User: The target is an aminomethyltransferase C-terminal domain-containing protein from Actinomycetota, possibly just one domain of it: MVACQPDNGSVVPEEAAQILRSGTTEIVGRVTSSRMSPTLNRSICLAQVTKEFAAPGTSLEVLLVSGERITATVQEHHAHFDPEGVRLRG

The starting binder is a nanobody, numbered sequentially along its chain: QVQLQESGGGLVQPGGSLRLSCAASGLISNYLFMSWYRQAPGKERELVATTSFESGSTQYADSVKGRFTISRDNAKNTVSLQMNSLKPEDTAVYYCNLMLVETGRLAEYWGQGTQVTVSS

Where does it sit?

Expert: Across the target's strand residues Ala16, Gln18, Leu20, Arg30, Leu63, Leu64 and Gly67, and its loop residues Glu14, Glu15, Thr25, Glu26, Ile27, Val65 and Ser66. All structures and binding outcomes here are computed, not measured. Each design is compared with the reference, the best so far.

User: Should I avoid leucine in place of both Thr50 and Met99 in the nanobody?

Expert: Yes, predicted binding drops sharply, with no reliable pose. Thr50 in CDR2 packs against target Val65 and hydrogen-bonds to its backbone, which a leucine side chain cannot do. Met99 in CDR3 rests on target Leu63 and Gly67, where branching may fit poorly. Either substitution could be responsible.

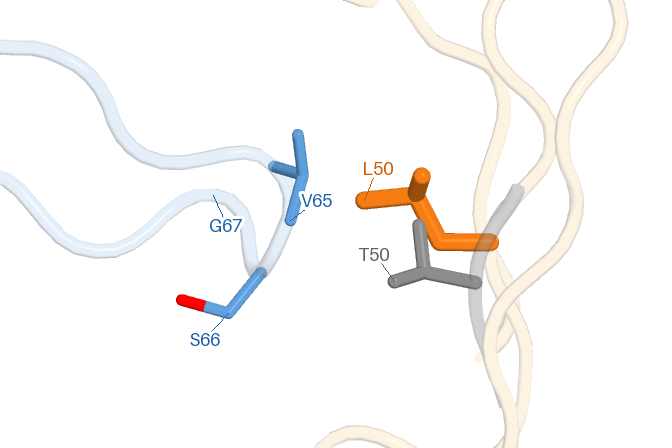
Leucine in place of Thr50 near target Val65, Ser66 and Gly67, with the old side chain gray, the new one orange and target residues blue. The close-ups each come from a single predicted structure, whose polar contacts are dashed; the text follows the consensus of the predictions, so the two can differ.

User: Can I order leucine in place of Phe33 and glycine in place of Ser55 without losing binding?

Expert: Yes, binding is expected to improve, and this becomes the reference. In CDR1, Leu33 keeps phenylalanine's contacts with target Leu63 and Val65 but not Leu64. In CDR2, Gly55 gives up serine's hydrogen bond to target Glu14, and Gln59 leaves target Val65. These losses don't explain the gain, though leucine may fit the hydrophobic patch more comfortably.

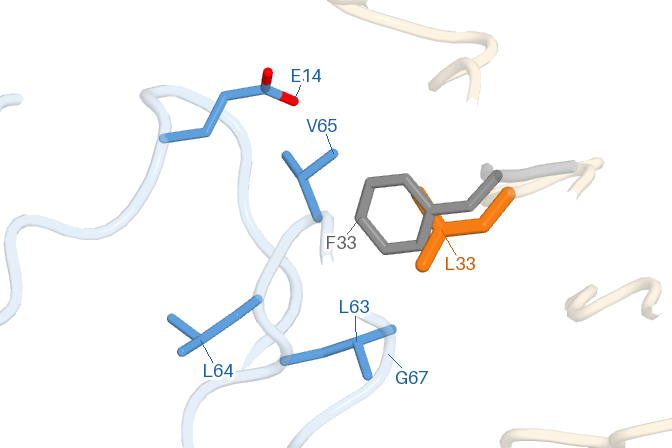
Leucine in place of Phe33, with target Leu63, Leu64 and Val65.

User: Would a design with phenylalanine in place of Leu33, tyrosine in place of Glu54 and arginine in place of Ser57 beat the reference?

Expert: Probably not; it is predicted to fall far short, without a dependable pose. Tyrosine cannot make Glu54's salt bridge to target Arg30, and arginine may be too long where Ser57 hydrogen-bonds to target Glu14 and touches Val65. The return of Phe33 further obscures the cause.

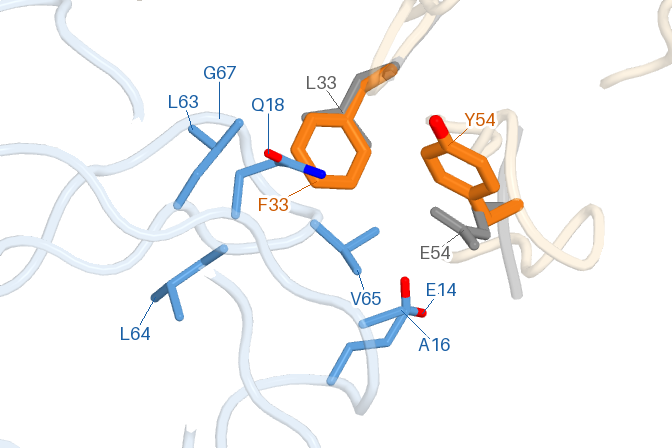
Tyrosine in place of Glu54 and phenylalanine in place of Leu33, overlaid on the reference pose near target Ala16, Gln18 and Leu63.

User: Should I steer clear of phenylalanine in place of Leu33 with glutamate in place of Arg105?

Expert: Yes, computed binding falls steeply, and no trustworthy pose emerges. Arg105 in CDR3 hydrogen-bonds to target Thr25 and lies against Thr25 and Glu26, so glutamate might be repelled by that acidic neighbor. Phe33 is compatible with the starting pose but may contribute here.

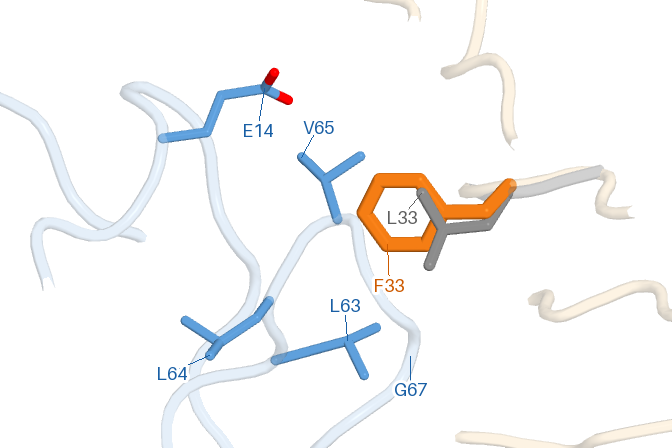
Phenylalanine in place of Leu33, overlaid on the reference pose beside target Leu63, Leu64 and Val65.

User: Is it safe to order glycine in place of Ser29 and threonine in place of Ser57?

Expert: Yes, predicted binding improves, making this the reference. Position 29 in CDR1 has no lasting target contact either way. Thr57 keeps serine's hydrogen bond to target Glu14 and its packing on Val65, which Gln59 now touches again. Threonine's extra methyl may suit that hydrophobic neighbor, though neither substitution is tested alone.

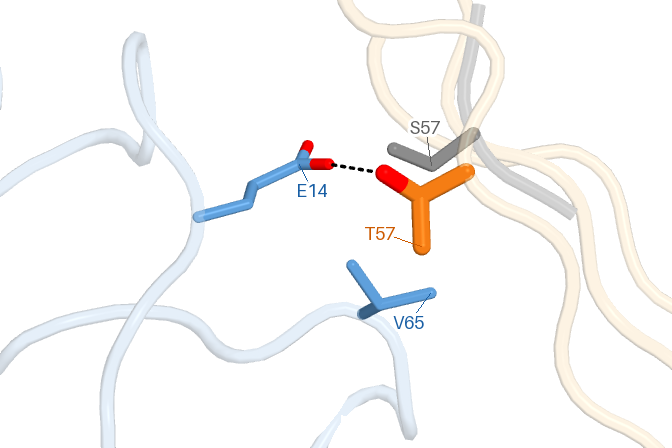
Threonine in place of Ser57, with target Glu14 and Val65.

User: If built, would tryptophan in place of Leu33 with tyrosine in place of Gln59 outdo the reference?

Expert: Probably not; predicted binding is far weaker, and the pose is unresolved. Leu33 and Gln59 both lean on target Val65, and Leu33 also on Leu63. Large rings could crowd that patch.

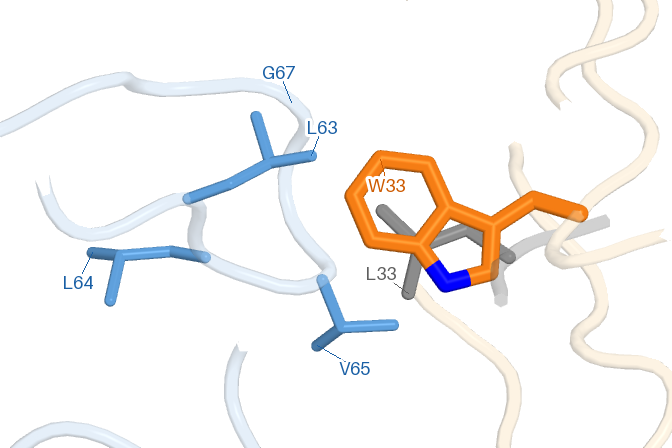
Tryptophan in place of Leu33, near target Leu63 and Val65.

User: Should glutamine in place of Glu54 with asparagine in place of Val101 be avoided?

Expert: Not necessarily; the prediction is about even, so the reference stays. Glu54 packs on target Ala16 in this reference, while Gln54 only grazes it. In CDR3, Asn101 meets target Ile27 as valine does, suggesting a small polar residue is tolerated. Binder Leu106 gains packing on target Thr25, and Met99 loses target Gly67.

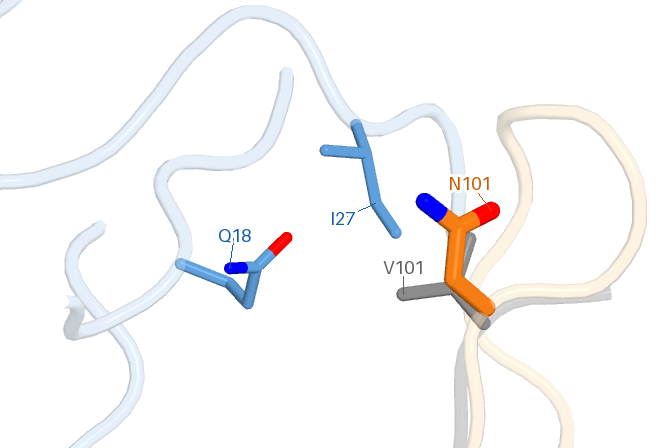
Asparagine in place of Val101, with target Gln18 and Ile27.

User: Can I order serine in place of Arg105 and tyrosine in place of Leu106 without worry?

Expert: No, binding is predicted to drop heavily, with no credible pose. Serine is probably too short to cover target Thr25 and Glu26 as arginine does. Leu106 packs on target Leu20 and Leu63 while pairing backbones with Thr25, and tyrosine's bulk could disturb both roles.

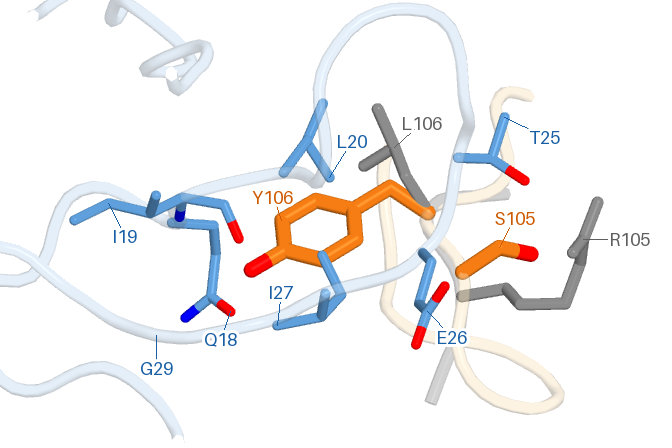
Tyrosine in place of Leu106 and serine in place of Arg105, overlaid on the reference pose near target Leu20, Thr25 and Glu26.

User: Would tyrosine in place of Phe53, glutamine in place of Glu54 and asparagine in place of Val101 beat the reference?

Expert: Probably not; the design is modelled as much worse and finds no convincing pose. The latter two substitutions are neutral together, which points to Tyr53, at least in this combination. Phe53 in CDR2 makes no steady contact with the target, so the contacts don't explain why.

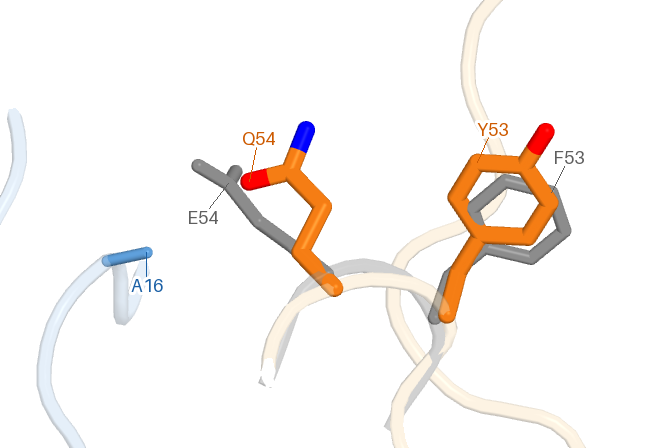
Glutamine in place of Glu54 and tyrosine in place of Phe53, overlaid on the reference pose near target Ala16.

User: Should I avoid isoleucine in place of Leu32 with serine in place of Leu106?

Expert: Yes, expected binding plunges, and the pose is uncertain. Leu32 in CDR1 rests on target Gln18, where isoleucine's different branching may matter. Serine would offer target Leu20 and Leu63 little of Leu106's hydrophobic surface.

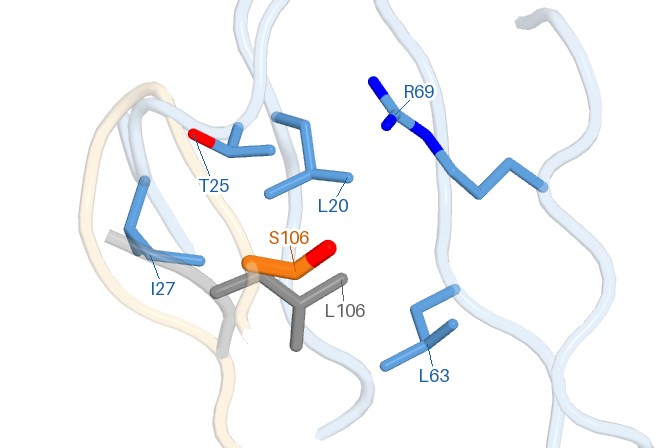
Serine in place of Leu106, overlaid on the reference pose near target Leu20, Thr25 and Leu63.

User: Can I order alanine in place of Gly55 and lysine in place of Gly104 and keep binding?

Expert: Yes, predicted binding holds steady, and the reference is unchanged. Ala55, like glycine, just brushes target Glu14. Lys104 in CDR3 retains the backbone-to-backbone hydrogen bond with target Ile27, which plausibly explains why a long side chain is tolerated. Gln59 loses contact with target Val65.

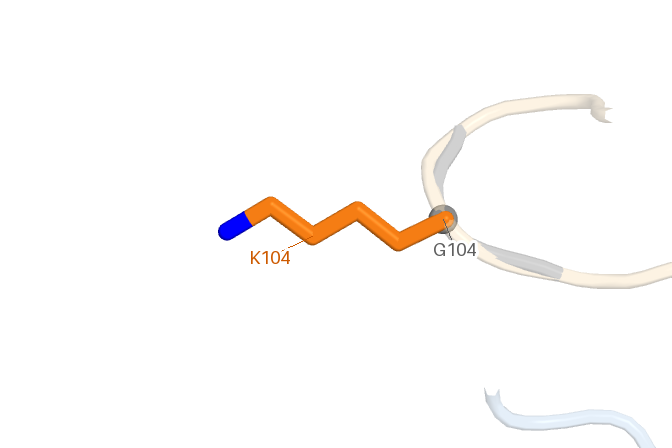
Lysine in place of Gly104, with no target residue close enough to draw.

User: Suppose tryptophan in place of Gln59 and leucine in place of Val101 were built together. Would that beat the reference?

Expert: Probably not; it is computed to lag far behind, with no settled pose. Gln59 touches target Val65, and Val101 touches target Ile27. Both replacements are larger, so crowding at either spot is plausible.

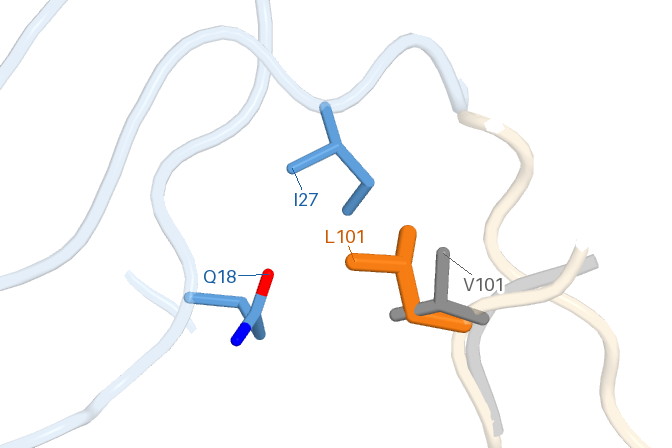
Leucine in place of Val101, overlaid on the reference pose near target Gln18 and Ile27.

User: Should I rule out proline in place of Leu33, arginine in place of Ser52 and phenylalanine in place of Leu106?

Expert: As a set, yes; predicted binding is far poorer, and no pose is reliable. Proline could distort CDR1 where Leu33 meets target Leu63 and Val65. Arginine may overshoot Ser52's hydrogen bond from CDR2 to target Glu14, and phenylalanine may crowd target Leu20 and Leu63.

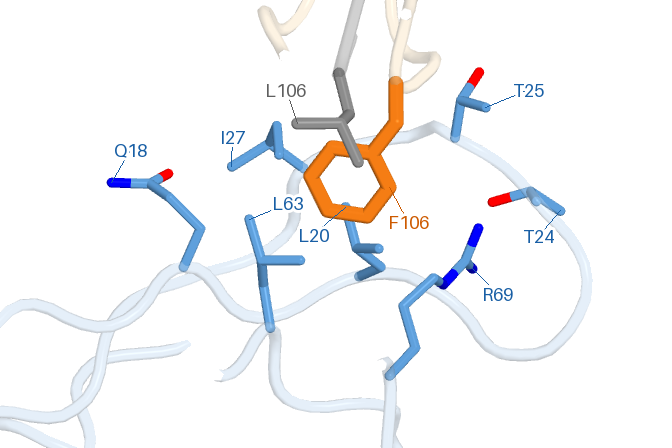
Phenylalanine in place of Leu106, overlaid on the reference pose near target Leu20, Thr25 and Leu63.

User: Can I safely order isoleucine in place of Leu33 and tyrosine in place of Thr50?

Expert: No, a large loss of binding is predicted. The nanobody adopts a different pose, where neither new residue holds a target contact. Leu33's packing on target Leu63 and Val65 disappears, as does Thr50's hydrogen bond to the Val65 backbone. Tyrosine may be too large for threonine's spot.

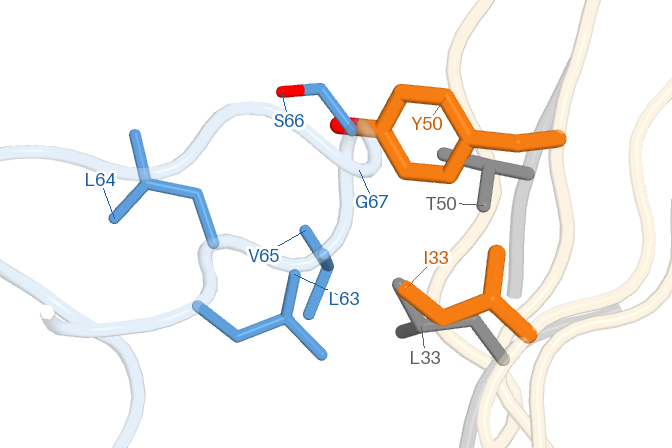
Isoleucine in place of Leu33 and tyrosine in place of Thr50, with target Leu63, Val65 and Ser66.

User: Would asparagine in place of Val101, arginine in place of Thr103 and valine in place of Leu106 beat the reference?

Expert: Most likely, yes; predicted binding improves, and this becomes the reference. Asn101 keeps the contact with target Ile27, while position 103 in CDR3 has no steady partner before or after. Val106 retains target Leu20 and the backbone bond to Thr25, but trades Leu63 for Ile27. A shorter hydrophobic side chain may seat the loop better, though the credit belongs to the set.

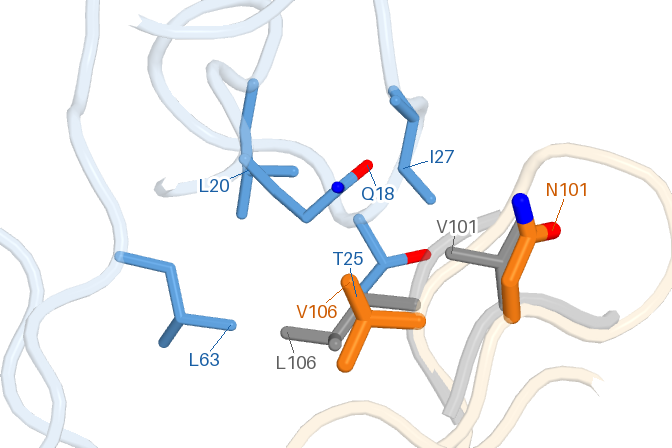
Valine in place of Leu106 and asparagine in place of Val101, with target Leu20, Thr25, Ile27 and Leu63.

User: Should methionine in place of Leu33 with tyrosine in place of Thr50 be avoided?

Expert: Yes, modelled binding drops sharply, and the pose shifts. Met33 keeps target Val65 but loses Leu63. Tyr50 touches target Glu14 and Val65 without threonine's hydrogen bond. Binder Ser52 and Thr57 lose their bonds to target Glu14, and Glu54 leaves target Ala16. Framework Tyr37 gains a bond to the target's Val65 backbone and Val106 reaches target Gln18, apparently without compensating. Again, tyrosine's bulk is a suspect.

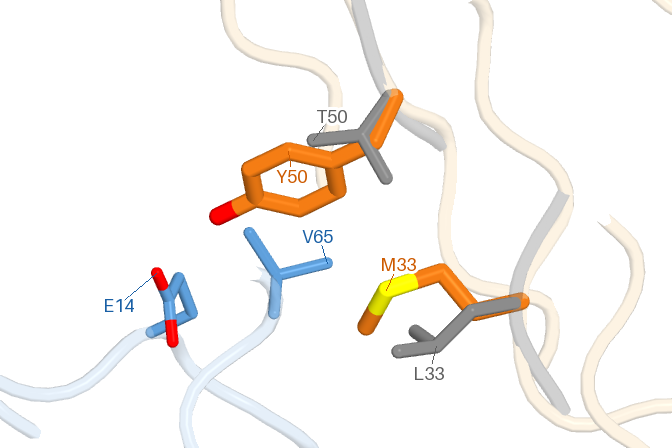
Methionine in place of Leu33 and tyrosine in place of Thr50 near target Glu14 and Val65, with the reference overlaid on the variant's pose.

User: Can I order phenylalanine in place of Leu33 and threonine in place of Leu100 without losing binding?

Expert: No, binding is expected to be much weaker. Phe33 adds target Leu64 and Gly67 to leucine's contacts, while target Leu63 loses binder Met99 and gains Val106. Position 100 in CDR3 holds no target contact either way. The ring may displace Met99, or threonine may alter the loop; broader contact does not guarantee a better prediction.

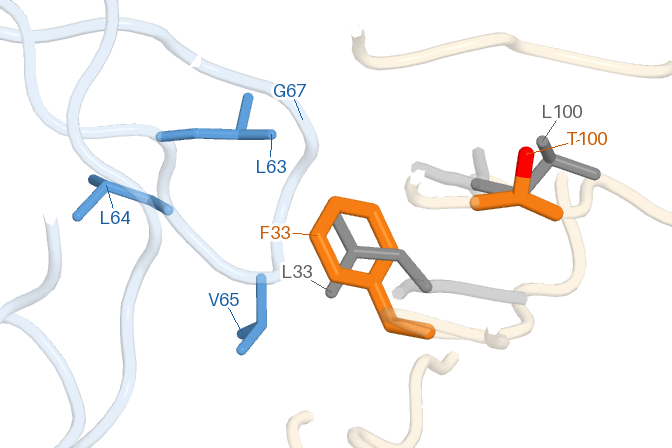
Phenylalanine in place of Leu33 and threonine in place of Leu100, with target Leu63, Leu64, Val65 and Gly67.

User: Which design is best overall?

Expert: The one carrying Gly29, Leu33, Gly55, Thr57, Asn101, Arg103 and Val106. It has a confident modelled interface and is predicted to bind far better than the start: QVQLQESGGGLVQPGGSLRLSCAASGLIGNYLLMSWYRQAPGKERELVATTSFEGGTTQYADSVKGRFTISRDNAKNTVSLQMNSLKPEDTAVYYCNLMLNERGRVAEYWGQGTQVTVSS

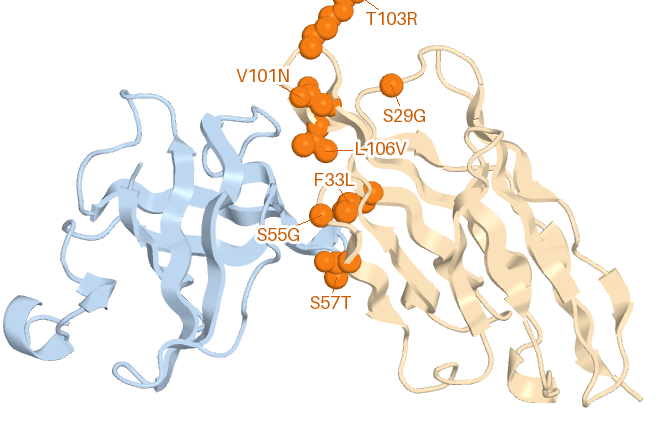
The final complex, with the target pale blue, the binder pale orange and side chains that differ from the start as orange spheres.

User: What does this target want from a binder?

Expert: The predictions favor moderately sized side chains around target Leu63 and Val65: binder Leu33, Met99, Gln59 and Thr50, which also hydrogen-bonds to the Val65 backbone. Small hydroxyl residues at binder positions 52 and 57 suit target Glu14. Binder Glu54 pairs with target Arg30, though glutamine appears tolerable. Leu32 covers target Gln18, and framework Leu47 covers target Ser66.

In CDR3, they favor backbone bonds from positions 104 and 106 to target Ile27 and Thr25, a compact hydrophobic residue at 106 against target Leu20, valine or asparagine at 101, and arginine at 105 beside target Glu26.

They disfavor designs with aromatics at binder positions 33, 50, 59 or 106, arginine at 52 or 57, tyrosine at 53, glutamate at 105, or serine at 105 or 106. Because these substitutions come in combinations, most individual preferences remain inferences.